User: The target is a DUF1033 family protein from Abyssicoccus albus: MGYQICIIKSDFEGWFLFDDWKDYIIHSTEVISDMDRFIDIYQSLYTQYSKCRNQIKIGEYDILSMSNPKEVTYCESCEEDLQIYYSFIILKDNDVCNSPVNLSGII

The starting binder is an antibody Fv: VH: EVQLVESGGGLVQPGGSLRLSCAASGYTYKNVFDHWVRQAPGKGLEWVGYNNAFVRDTNYNEKFKGRFTISSDKSKNTAYLQMNSLRAEDTAVYYCSRIIFYFGIEYWGQGTLVTVSS VL: DIQMTQSPSSLSASVGDRVTITCRASQAVYEFLAWYQQKPGKAPKLLIYSASSLHTGVPSRFSGSGSGTDFTLTISSLQPEDFATYYCQEYFIRTYTFGQGTKVEIK

Predicted starting complex, target first:
């Protein structure tokens, strides 16, 4: 029927899709059936989350991942700082899927 | 059954400080947004801010930035609101609330009254 | 910052009346809007999330509509237990701004 946009905040890029990736969701839409509305919402979320993050990549499943080199979290077990990423993951019927629209014109 | 219980309210003089606590029970989700919302006598609801200790994300209503700090202790399933430099206009009932699934504020405490008066 | 403006500030109605309350956001908040009910001396209760979705246990006489900036809460047939103050709230991105409230009183 439609698609959801999930935003995660984590110390890994979202396209790695580790088994527990859903534990890191900080924002999610309901199911969006209208593709013009999907584009508007995705673009609005992108604009807000990319405001302070200048390192932006797209990977598998059209998963967008954004980072700022200054945004790190200390990992005691690693004894080092880990990079923080914000990633946009698109779902259809609760399964990760490619974007239903071309993201290059939106980003 | 999810329950949130605020404590730590009371009478405090202007310029003083107070720490409120919010003990949660009835669930064990890691990724939770601990919010504080206040309501002055006879007035509407005013969002104060949130903290999410799991993803390390905190934000405040600009009105309170610098004076109020929200934190959480995951091991005690407890959220805190530290209020400094209190003023008479901070007199309100303070509610803690919790969001588990990003679709509005689902769980509310009973509220605790803070009175700032000479 | 997003501002949320409710109309009317108060209204008087009788049991059985259809009641409509509106909420306007100062900028687009899309589907990220909730409605709450609060009775004197009690904490608020969530009624509607995602602009139109009923929270568990909320009677079907409550409905929400709208998108973008203009939203409506409707009570199709007012019941004695519905006399309360109603608040809208945006939760678009990292802020959770409430409207000023609408008091529904007995006529």
């Amino acid at each position: 029927m439609g698609y959801q946009i999930c935003i995660i905040k984590s110390d890994f890029e979202g396209w790695f899709l580790f088994d527990d990736w859903k534990d890191y969701i900080i924002h999610s839409t309901e199911v969006i059936s209208d593709m013009d509305r999907f584009i508007d919402i995705y673009q609005s979320l992108y604009t807000q989350y990319s405001k302070c993050r200048n390192q932006i990549k797209i990977g598998e499943y059209d998963i967008l991942s954004m980072s700022n080199p200054k945004e790190v979290t200390y990992c005691e077990s690693c004894e080092e700082d880990l990079q923080i990423y914000y990633s946009f993951i698109i779902l259809k019927d609760n399964d990760v899927c490619n974007s239903p629209v071309n993201l290059s014109g939106i980003i | 059954e999810v329950q949130l219980v605020e404590s730590g309210g009371g009478l405090v003089q202007p310029g003083g400080s107070l720490r409120l606590s919010c003990a949660a029970s009835g669930y064990t989700y890691k990724n939770v947004f601990d919010h504080w919302v206040r309501q002055a006598p006879g007035k509407g609801l005013e969002w104060v801010g949130y903290n999410n200790a799991f993803v390390r994300d905190t934000n405040y209503n600009e009105k309170f930035k610098g004076r109020f700090t929200i934190s959480s202790d995951k091991s005690k399933n407890t959220a805190y609101l530290q209020m400094n430099s209190l003023r008479a206009e901070d007199t309100a009932v303070y509610y803690c609330s919790r969001i588990i699934f990003y679709f509005g504020i689902e769980y509310w405490g009973q509220g605790t009254l803070v009175t700032v008066s000479s | 910052d997003i501002q949320m403006t409710q109309s009317p500030s108060s209204l008087s109605a009788s049991v059985g009346d259809r009641v409509t309350i509106t909420c306007r956001a100062s900028q687009a908040v899309y589907e990220f809007l909730a409605w709450y009910q609060q009775k004197p001396g009690k904490a608020p209760k969530l009624l509607i999330y995602s602009a139109s979705s009923l929270h568990t246990g909320v009677p079907s006489r409550f409905s929400g509509s709208g998108s973008g900036t203009d939203f409506t809460l409707t009570i199709s047939s007012l019941q004695p237990e519905d006399f309360a103050t109603y608040y809208c709230q945006e939760y678009f991105i990292r802020t959770y701004t409430f409207g000023q409230g609408t008091k529904v009183e007995i006529k």

Where do they meet?

Model: Every structure and binding effect described here is a computational prediction, not a measurement. HC and LC mark the binder's heavy and light chains, each numbered sequentially, and residues without either label are the target's.

The HC loops cover Lys9 and the stretch from Asp23 to Glu30, which runs from a helix through a short strand. The LC loops meet His27, Thr29 and Glu30, along with a helical face spanning Arg37 to Tyr49.

User: In CDR-L1, LC Tyr30 lies against Asp40, Ile41 and Ser44, hydrogen bonding to the last, while LC Phe32 rests on His27 and Thr29. Does LC Tyr30Asp/Phe32Ser push affinity up or down?

Model: Far down, by prediction, so the starting design remains the parent, the baseline for further edits. No reliable bound arrangement emerges. Losing two rings and placing a carboxylate near Asp40 could both hurt, but this trial cannot separate the edits.

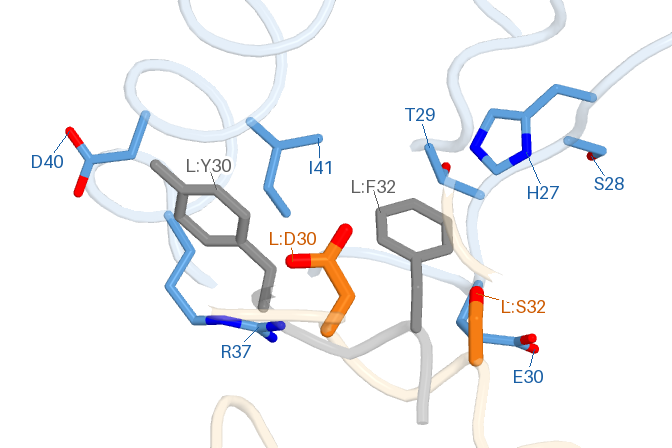
LC Tyr30Asp/Phe32Ser near His27, Thr29, Asp40 and Ile41, with old side chains gray, new ones orange and target residues blue. Here and below, any dashes link polar atoms that lie close in one sampled model; the text follows the consensus of the predictions, so the two can differ.

User: LC Ile93, in CDR-L3, touches Leu45, Gln48 and Tyr49. Should we expect LC Ile93Val to improve the binder?

Model: Yes, improvement is expected, and this becomes the parent. Valine keeps Gln48 and Tyr49 but gives up Leu45. Meanwhile LC Phe92 gains contact with Ser44 and Leu45, and LC Tyr30 hydrogen bonds to Asp40. The smaller branched side chain may let its neighbours settle against the helix.

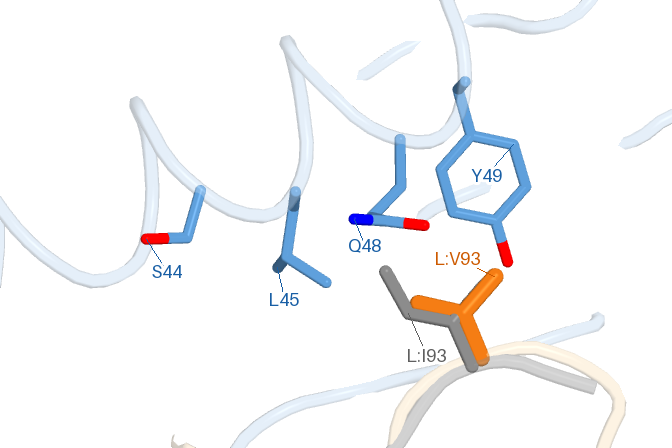
LC Ile93Val beside Leu45, Gln48 and Tyr49.

User: HC Asn31, in CDR-H1, hydrogen bonds to the backbone of Asp23 and Ile25. Evaluate HC Asn31Asp against the parent.

Model: It probably underperforms, so the parent stays. Aspartate only grazes Lys22, Asp23 and Ile25. HC Asp57 gains a salt bridge to Lys9, while HC Val55 loses its hold there. Unlike asparagine, a charged aspartate side chain cannot donate hydrogen bonds, and nearby Asp23 may repel it.

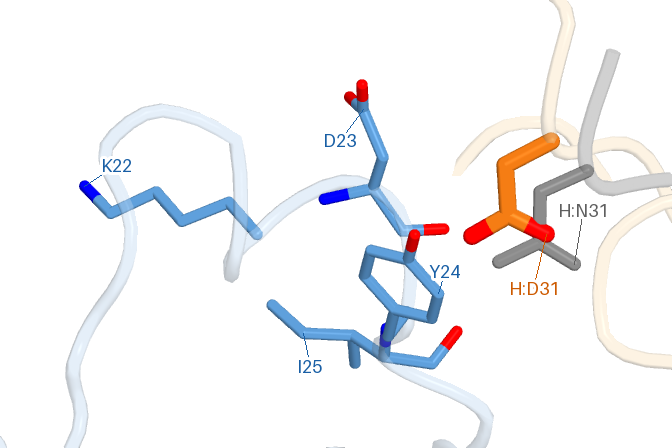
HC Asn31Asp beside Lys22, Asp23 and Ile25.

User: HC Phe54, in CDR-H2, leans on Asp23 and Tyr24. Can you tell me whether HC Phe54Asn damages the interface?

Model: No, predicted binding holds, though the edit is not carried forward. Asparagine hydrogen bonds to the Asp23 backbone, and HC Val55 picks up Tyr24. Together these plausibly offset the missing ring.

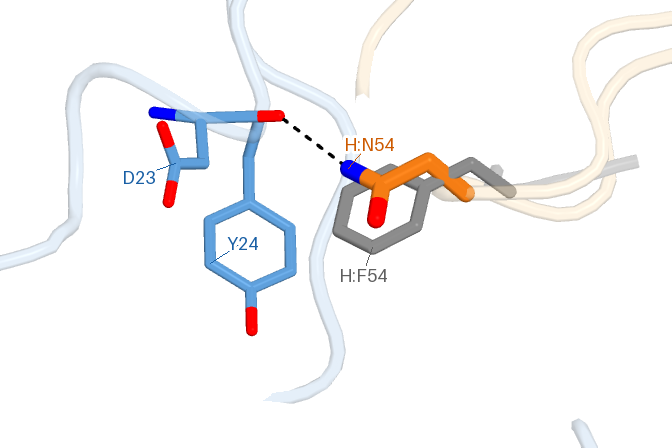
HC Phe54Asn next to Asp23 and Tyr24.

User: Take that same ring on Asp23 and Tyr24, plus LC Val93 on Gln48 and Tyr49. Would HC Phe54Gly/LC Val93Ile be worth keeping?

Model: No, computed binding declines sharply. Glycine makes no lasting contact, and HC Val55 no longer rests against Lys9, although isoleucine regains Leu45. The LC edit undoes an earlier gain, and glycine may add to the cost by offering neither phenylalanine's surface nor asparagine's hydrogen bond.

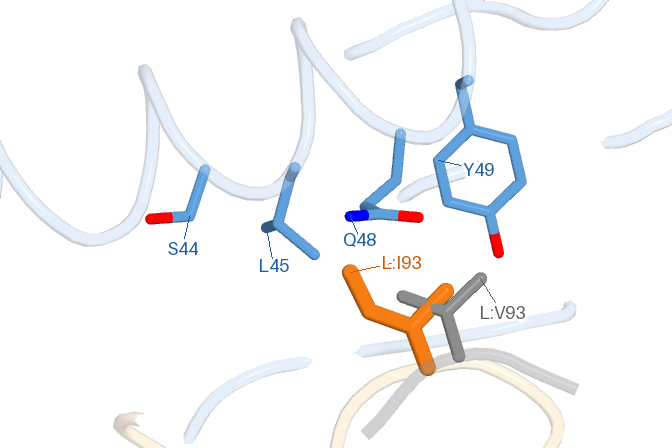
LC Val93Ile among Leu45, Gln48 and Tyr49.

User: HC Ile99, in CDR-H3, has no persistent contact with the target. Does the HC Ile99Arg variant bind more tightly than the parent?

Model: No, it is predicted to bind about as tightly, and the parent stands. Arginine reaches the Ile26 backbone with a hydrogen bond. However, HC Tyr102 loses its bond to Ile25 and its contact with Ile26, and HC Lys30 loses packing against Asp23. The gain and losses may cancel.

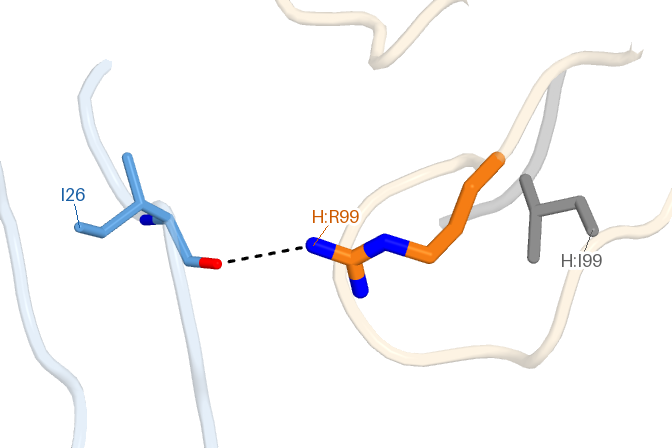
HC Ile99Arg with Ile26.

User: HC Tyr29, in CDR-H1, makes no stable target contact, and LC Phe32 sits on His27 and Thr29. Which way does HC Tyr29Asp/LC Phe32Met move affinity?

Model: Down, in the prediction, so neither edit is kept. Methionine touches the same partners, and aspartate stays off the target. At Lys9, a salt bridge from HC Asp57 replaces the backbone bond from HC Val55. These contacts do not clearly explain the decline or assign it to either edit.

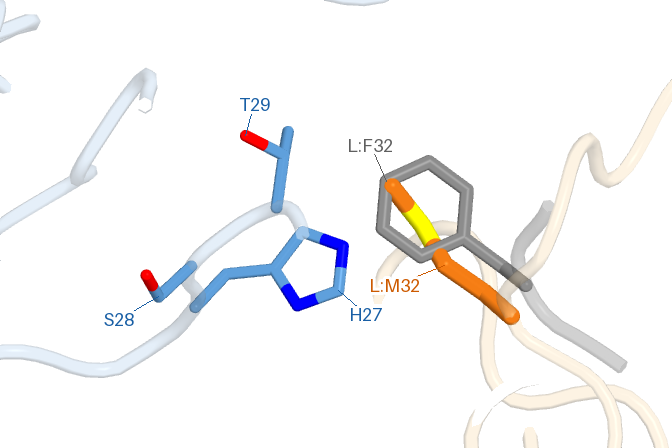
LC Phe32Met alongside His27, Ser28 and Thr29.

User: LC Ser50, in CDR-L2, touches Glu30. LC Phe92 bonds through its backbone to His27 and contacts Ser44, Leu45 and Gln48. If we introduce LC Ser50Arg/Phe92Leu, should the binder improve?

Model: No, expect a steep decline, and the parent is retained. The complex cannot be modelled with confidence. Arginine might seem suited to Glu30, but its bulk could crowd the interface, or leucine could fit the helix poorly. Neither possibility is isolated here.

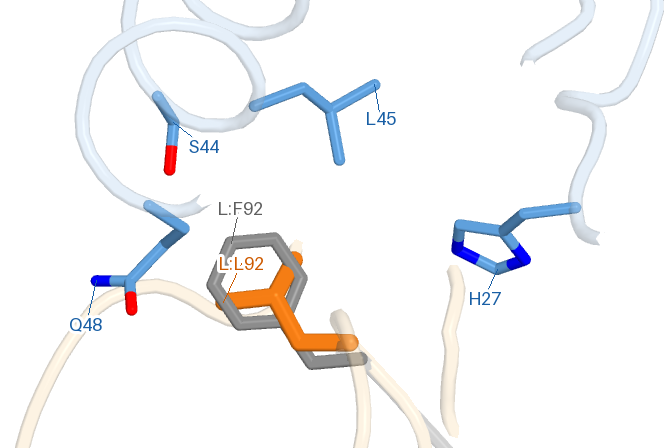
LC Phe92Leu near His27, Ser44, Leu45 and Gln48.

User: HC Asn31 bonds to the backbone of Asp23 and Ile25. HC Tyr102, in CDR-H3, also bonds to the Ile25 backbone and lies along Ile25 to Ser28. How does HC Asn31Phe/Tyr102Ile compare with the parent?

Model: It probably falls far short and is set aside. Phenylalanine touches Asp23, while isoleucine reaches only Ile25. Neither side chain can hydrogen bond to the backbone, and coverage of the strand shrinks. This stretch seems to need polar partners as well as hydrophobic surface, though each edit's share is unknown.

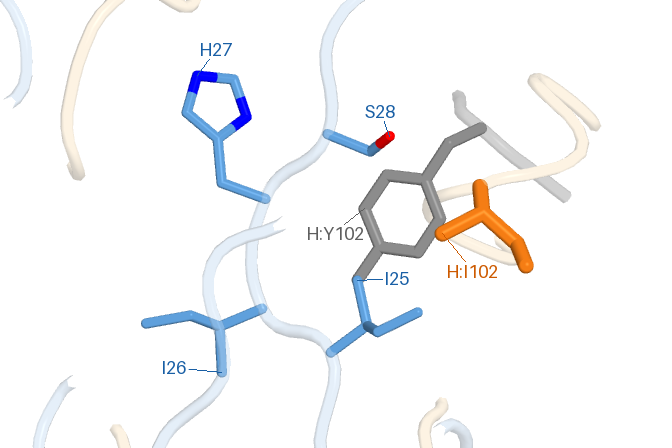
HC Tyr102Ile beside Ile25, Ile26, His27 and Ser28.

User: LC Tyr30 contacts Asp40, Ile41 and Ser44, with hydrogen bonds to Asp40 and Ser44. Does LC Tyr30Leu harm the interface?

Model: No, binding is expected to hold, with no change of parent. Leucine fits against Ile41, Ser44 and Leu45, while LC Phe92 loses the latter two. Hydrophobic contact with the helix appears able to stand in for tyrosine's hydrogen bonds.

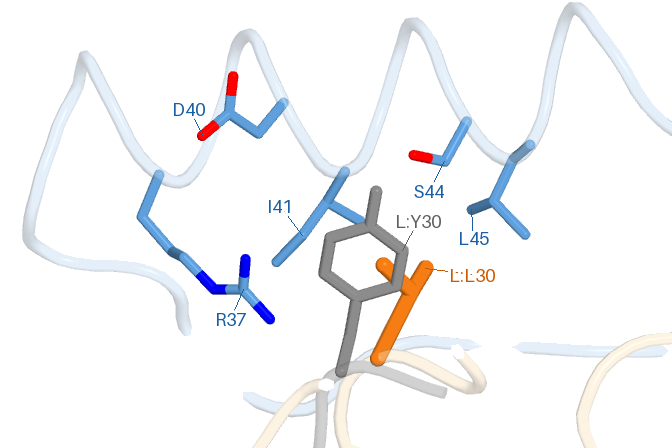
LC Tyr30Leu with Asp40, Ile41, Ser44 and Leu45.

User: LC Ser53, in CDR-L2, has no regular partner on the target. If LC Ser53Lys is adopted, is it worth keeping?

Model: Yes, predicted binding improves, and it joins LC Val93 in the parent. Lysine lies against Glu30 and forms a salt bridge with it. Its length and positive charge probably let it reach a carboxylate that serine cannot, without costing other contacts.

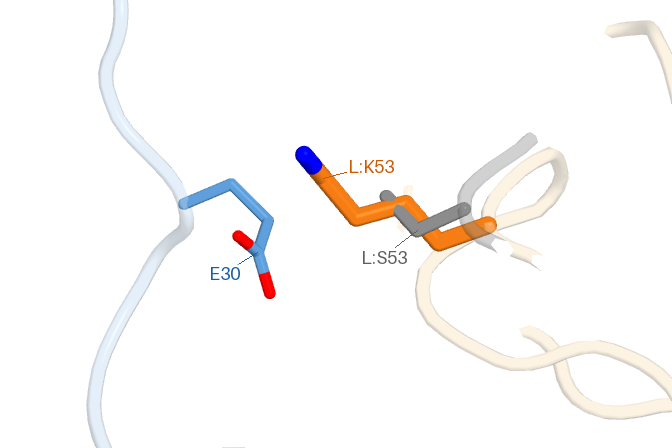
LC Ser53Lys next to Glu30.

User: HC Asn31 still bonds to the backbone of Asp23 and Ile25, and LC Phe92 meets His27, Ser44, Leu45 and Gln48. Does HC Asn31Thr/LC Phe92Tyr bind more tightly than the parent?

Model: Yes, more tightly as modelled, and both edits enter the parent. Threonine rests on Asp23 and bonds to its backbone. Tyrosine keeps the His27 bond and Gln48 contact and adds a hydrogen bond to Ser44. LC Phe32 gains Leu45, while LC Tyr30 loses its hydrogen bonds. Both new hydroxyls seem to find partners, but neither edit can be credited alone.

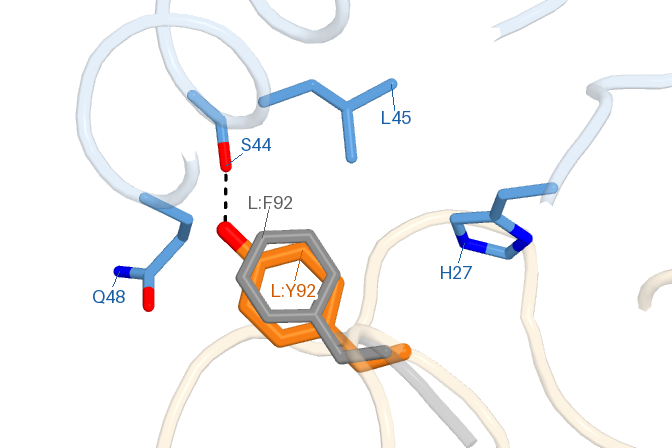
LC Phe92Tyr among His27, Ser44, Leu45 and Gln48.

User: HC Lys30, in CDR-H1, forms salt bridges with Asp20 and Asp23 and lies against the latter. In your opinion, does HC Lys30Gly raise or lower affinity?

Model: It lowers predicted affinity greatly, so lysine stays. The variant has no dependable placement on the target. Losing the charge that pairs with both aspartates is a likely cause, and glycine may also loosen the loop.

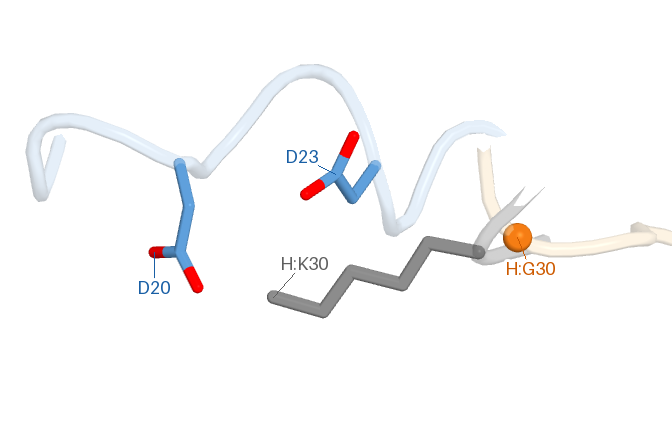
HC Lys30Gly near Asp20 and Asp23, with the variant laid onto the parent's pose.

User: LC Tyr92 bonds to Ser44, touches Gln48 and holds His27 through its own backbone. Should we expect a gain from LC Tyr92Ala?

Model: No, expect a decline, leaving the parent in place. Alanine preserves the backbone bond to His27 but loses Ser44 and Gln48. That suggests the side chain's reach to the helix contributes something the backbone cannot supply.

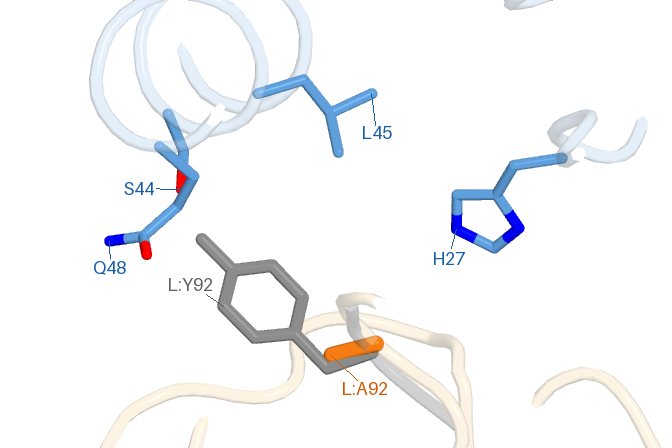
LC Tyr92Ala beside His27, Ser44 and Gln48.

User: HC Tyr102 bonds to the Ile25 backbone and contacts Ile25, His27 and Ser28. LC Tyr91, in CDR-L3, just brushes His27. Assess HC Tyr102Arg/LC Tyr91Lys against the parent.

Model: It probably does worse and is not adopted. Arginine contacts Lys22 and forms a salt bridge with Asp23, lysine only skims His27, and HC Phe101 gains Ile26. The new charge pair may not repay the tyrosine's lost hold along the strand, although the LC edit could also contribute.

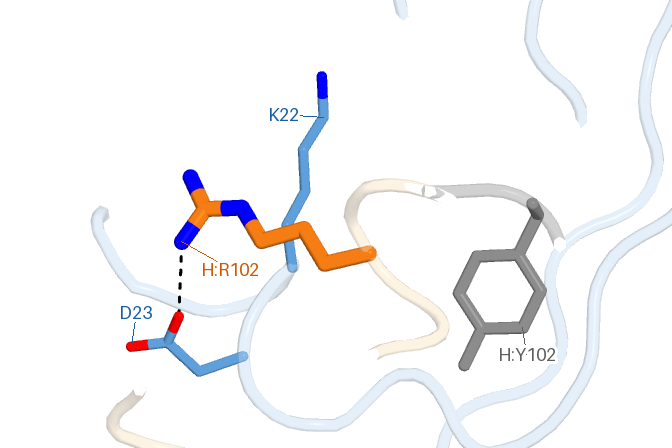
HC Tyr102Arg near Lys22 and Asp23, with the parent laid onto the variant's pose.

User: LC Val93 sits against Gln48 and Tyr49. Does LC Val93Ala damage the interface?

Model: Yes, binding is predicted to suffer, so valine remains. Alanine keeps only Tyr49, though LC Tyr92 gains Leu45. Since isoleucine also trails valine, the position seems to prefer an intermediate size, enough to reach Gln48 without crowding its neighbours.

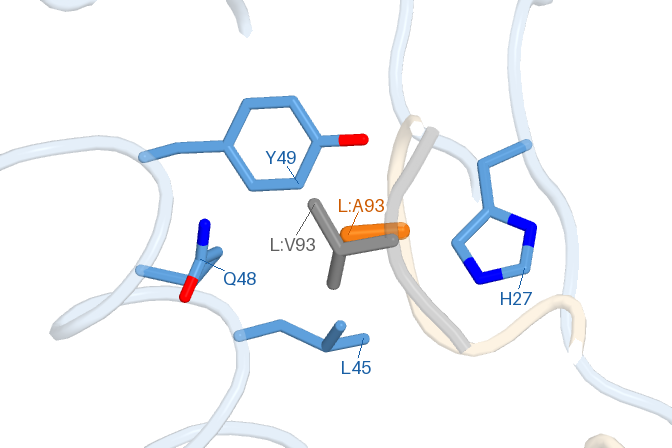
LC Val93Ala with Leu45, Gln48 and Tyr49.

User: Which design comes out best overall?

Model: The one carrying HC Asn31Thr and LC Ser53Lys/Phe92Tyr/Ile93Val: VH: EVQLVESGGGLVQPGGSLRLSCAASGYTYKTVFDHWVRQAPGKGLEWVGYNNAFVRDTNYNEKFKGRFTISSDKSKNTAYLQMNSLRAEDTAVYYCSRIIFYFGIEYWGQGTLVTVSS VL: DIQMTQSPSSLSASVGDRVTITCRASQAVYEFLAWYQQKPGKAPKLLIYSASKLHTGVPSRFSGSGSGTDFTLTISSLQPEDFATYYCQEYYVRTYTFGQGTKVEIK

It is predicted to bind far better than the starting design, and its interface is modelled with confidence.

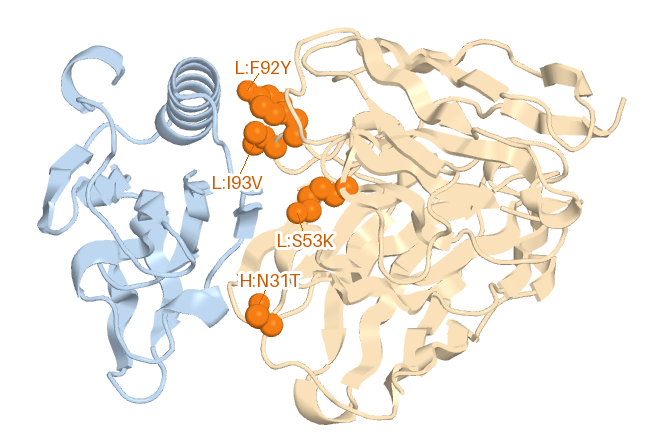
The whole final complex, with the target pale blue, the binder pale orange and side chains that differ from the start as orange spheres.

User: What does this target want from a binder?

Model: The predictions favor positive charges at two acidic spots, with HC Lys30 facing Asp20 and Asp23, and LC Lys53 facing Glu30. Between them, they favor hydrogen bond donors for the target's backbone: a small neutral residue such as threonine or asparagine at HC 31, and tyrosine at HC 102, which also covers the strand. That tyrosine is only changed in paired edits, so its case is less direct.

Along the helix, they favor valine at LC 93, tyrosine at LC 92 and a sizeable side chain such as tyrosine or leucine at LC 30, with LC Phe32 bridging strand and helix. HC 54 accepts either phenylalanine's packing or asparagine's hydrogen bond.

They disfavor glycine at HC 30, aspartate at HC 31, and alanine at LC 92 or LC 93, as well as replacing both LC Tyr30 and LC Phe32 with small polar residues. Added positive charge is not enough by itself: it looks most useful where it reaches an acidic partner and leaves existing contacts intact.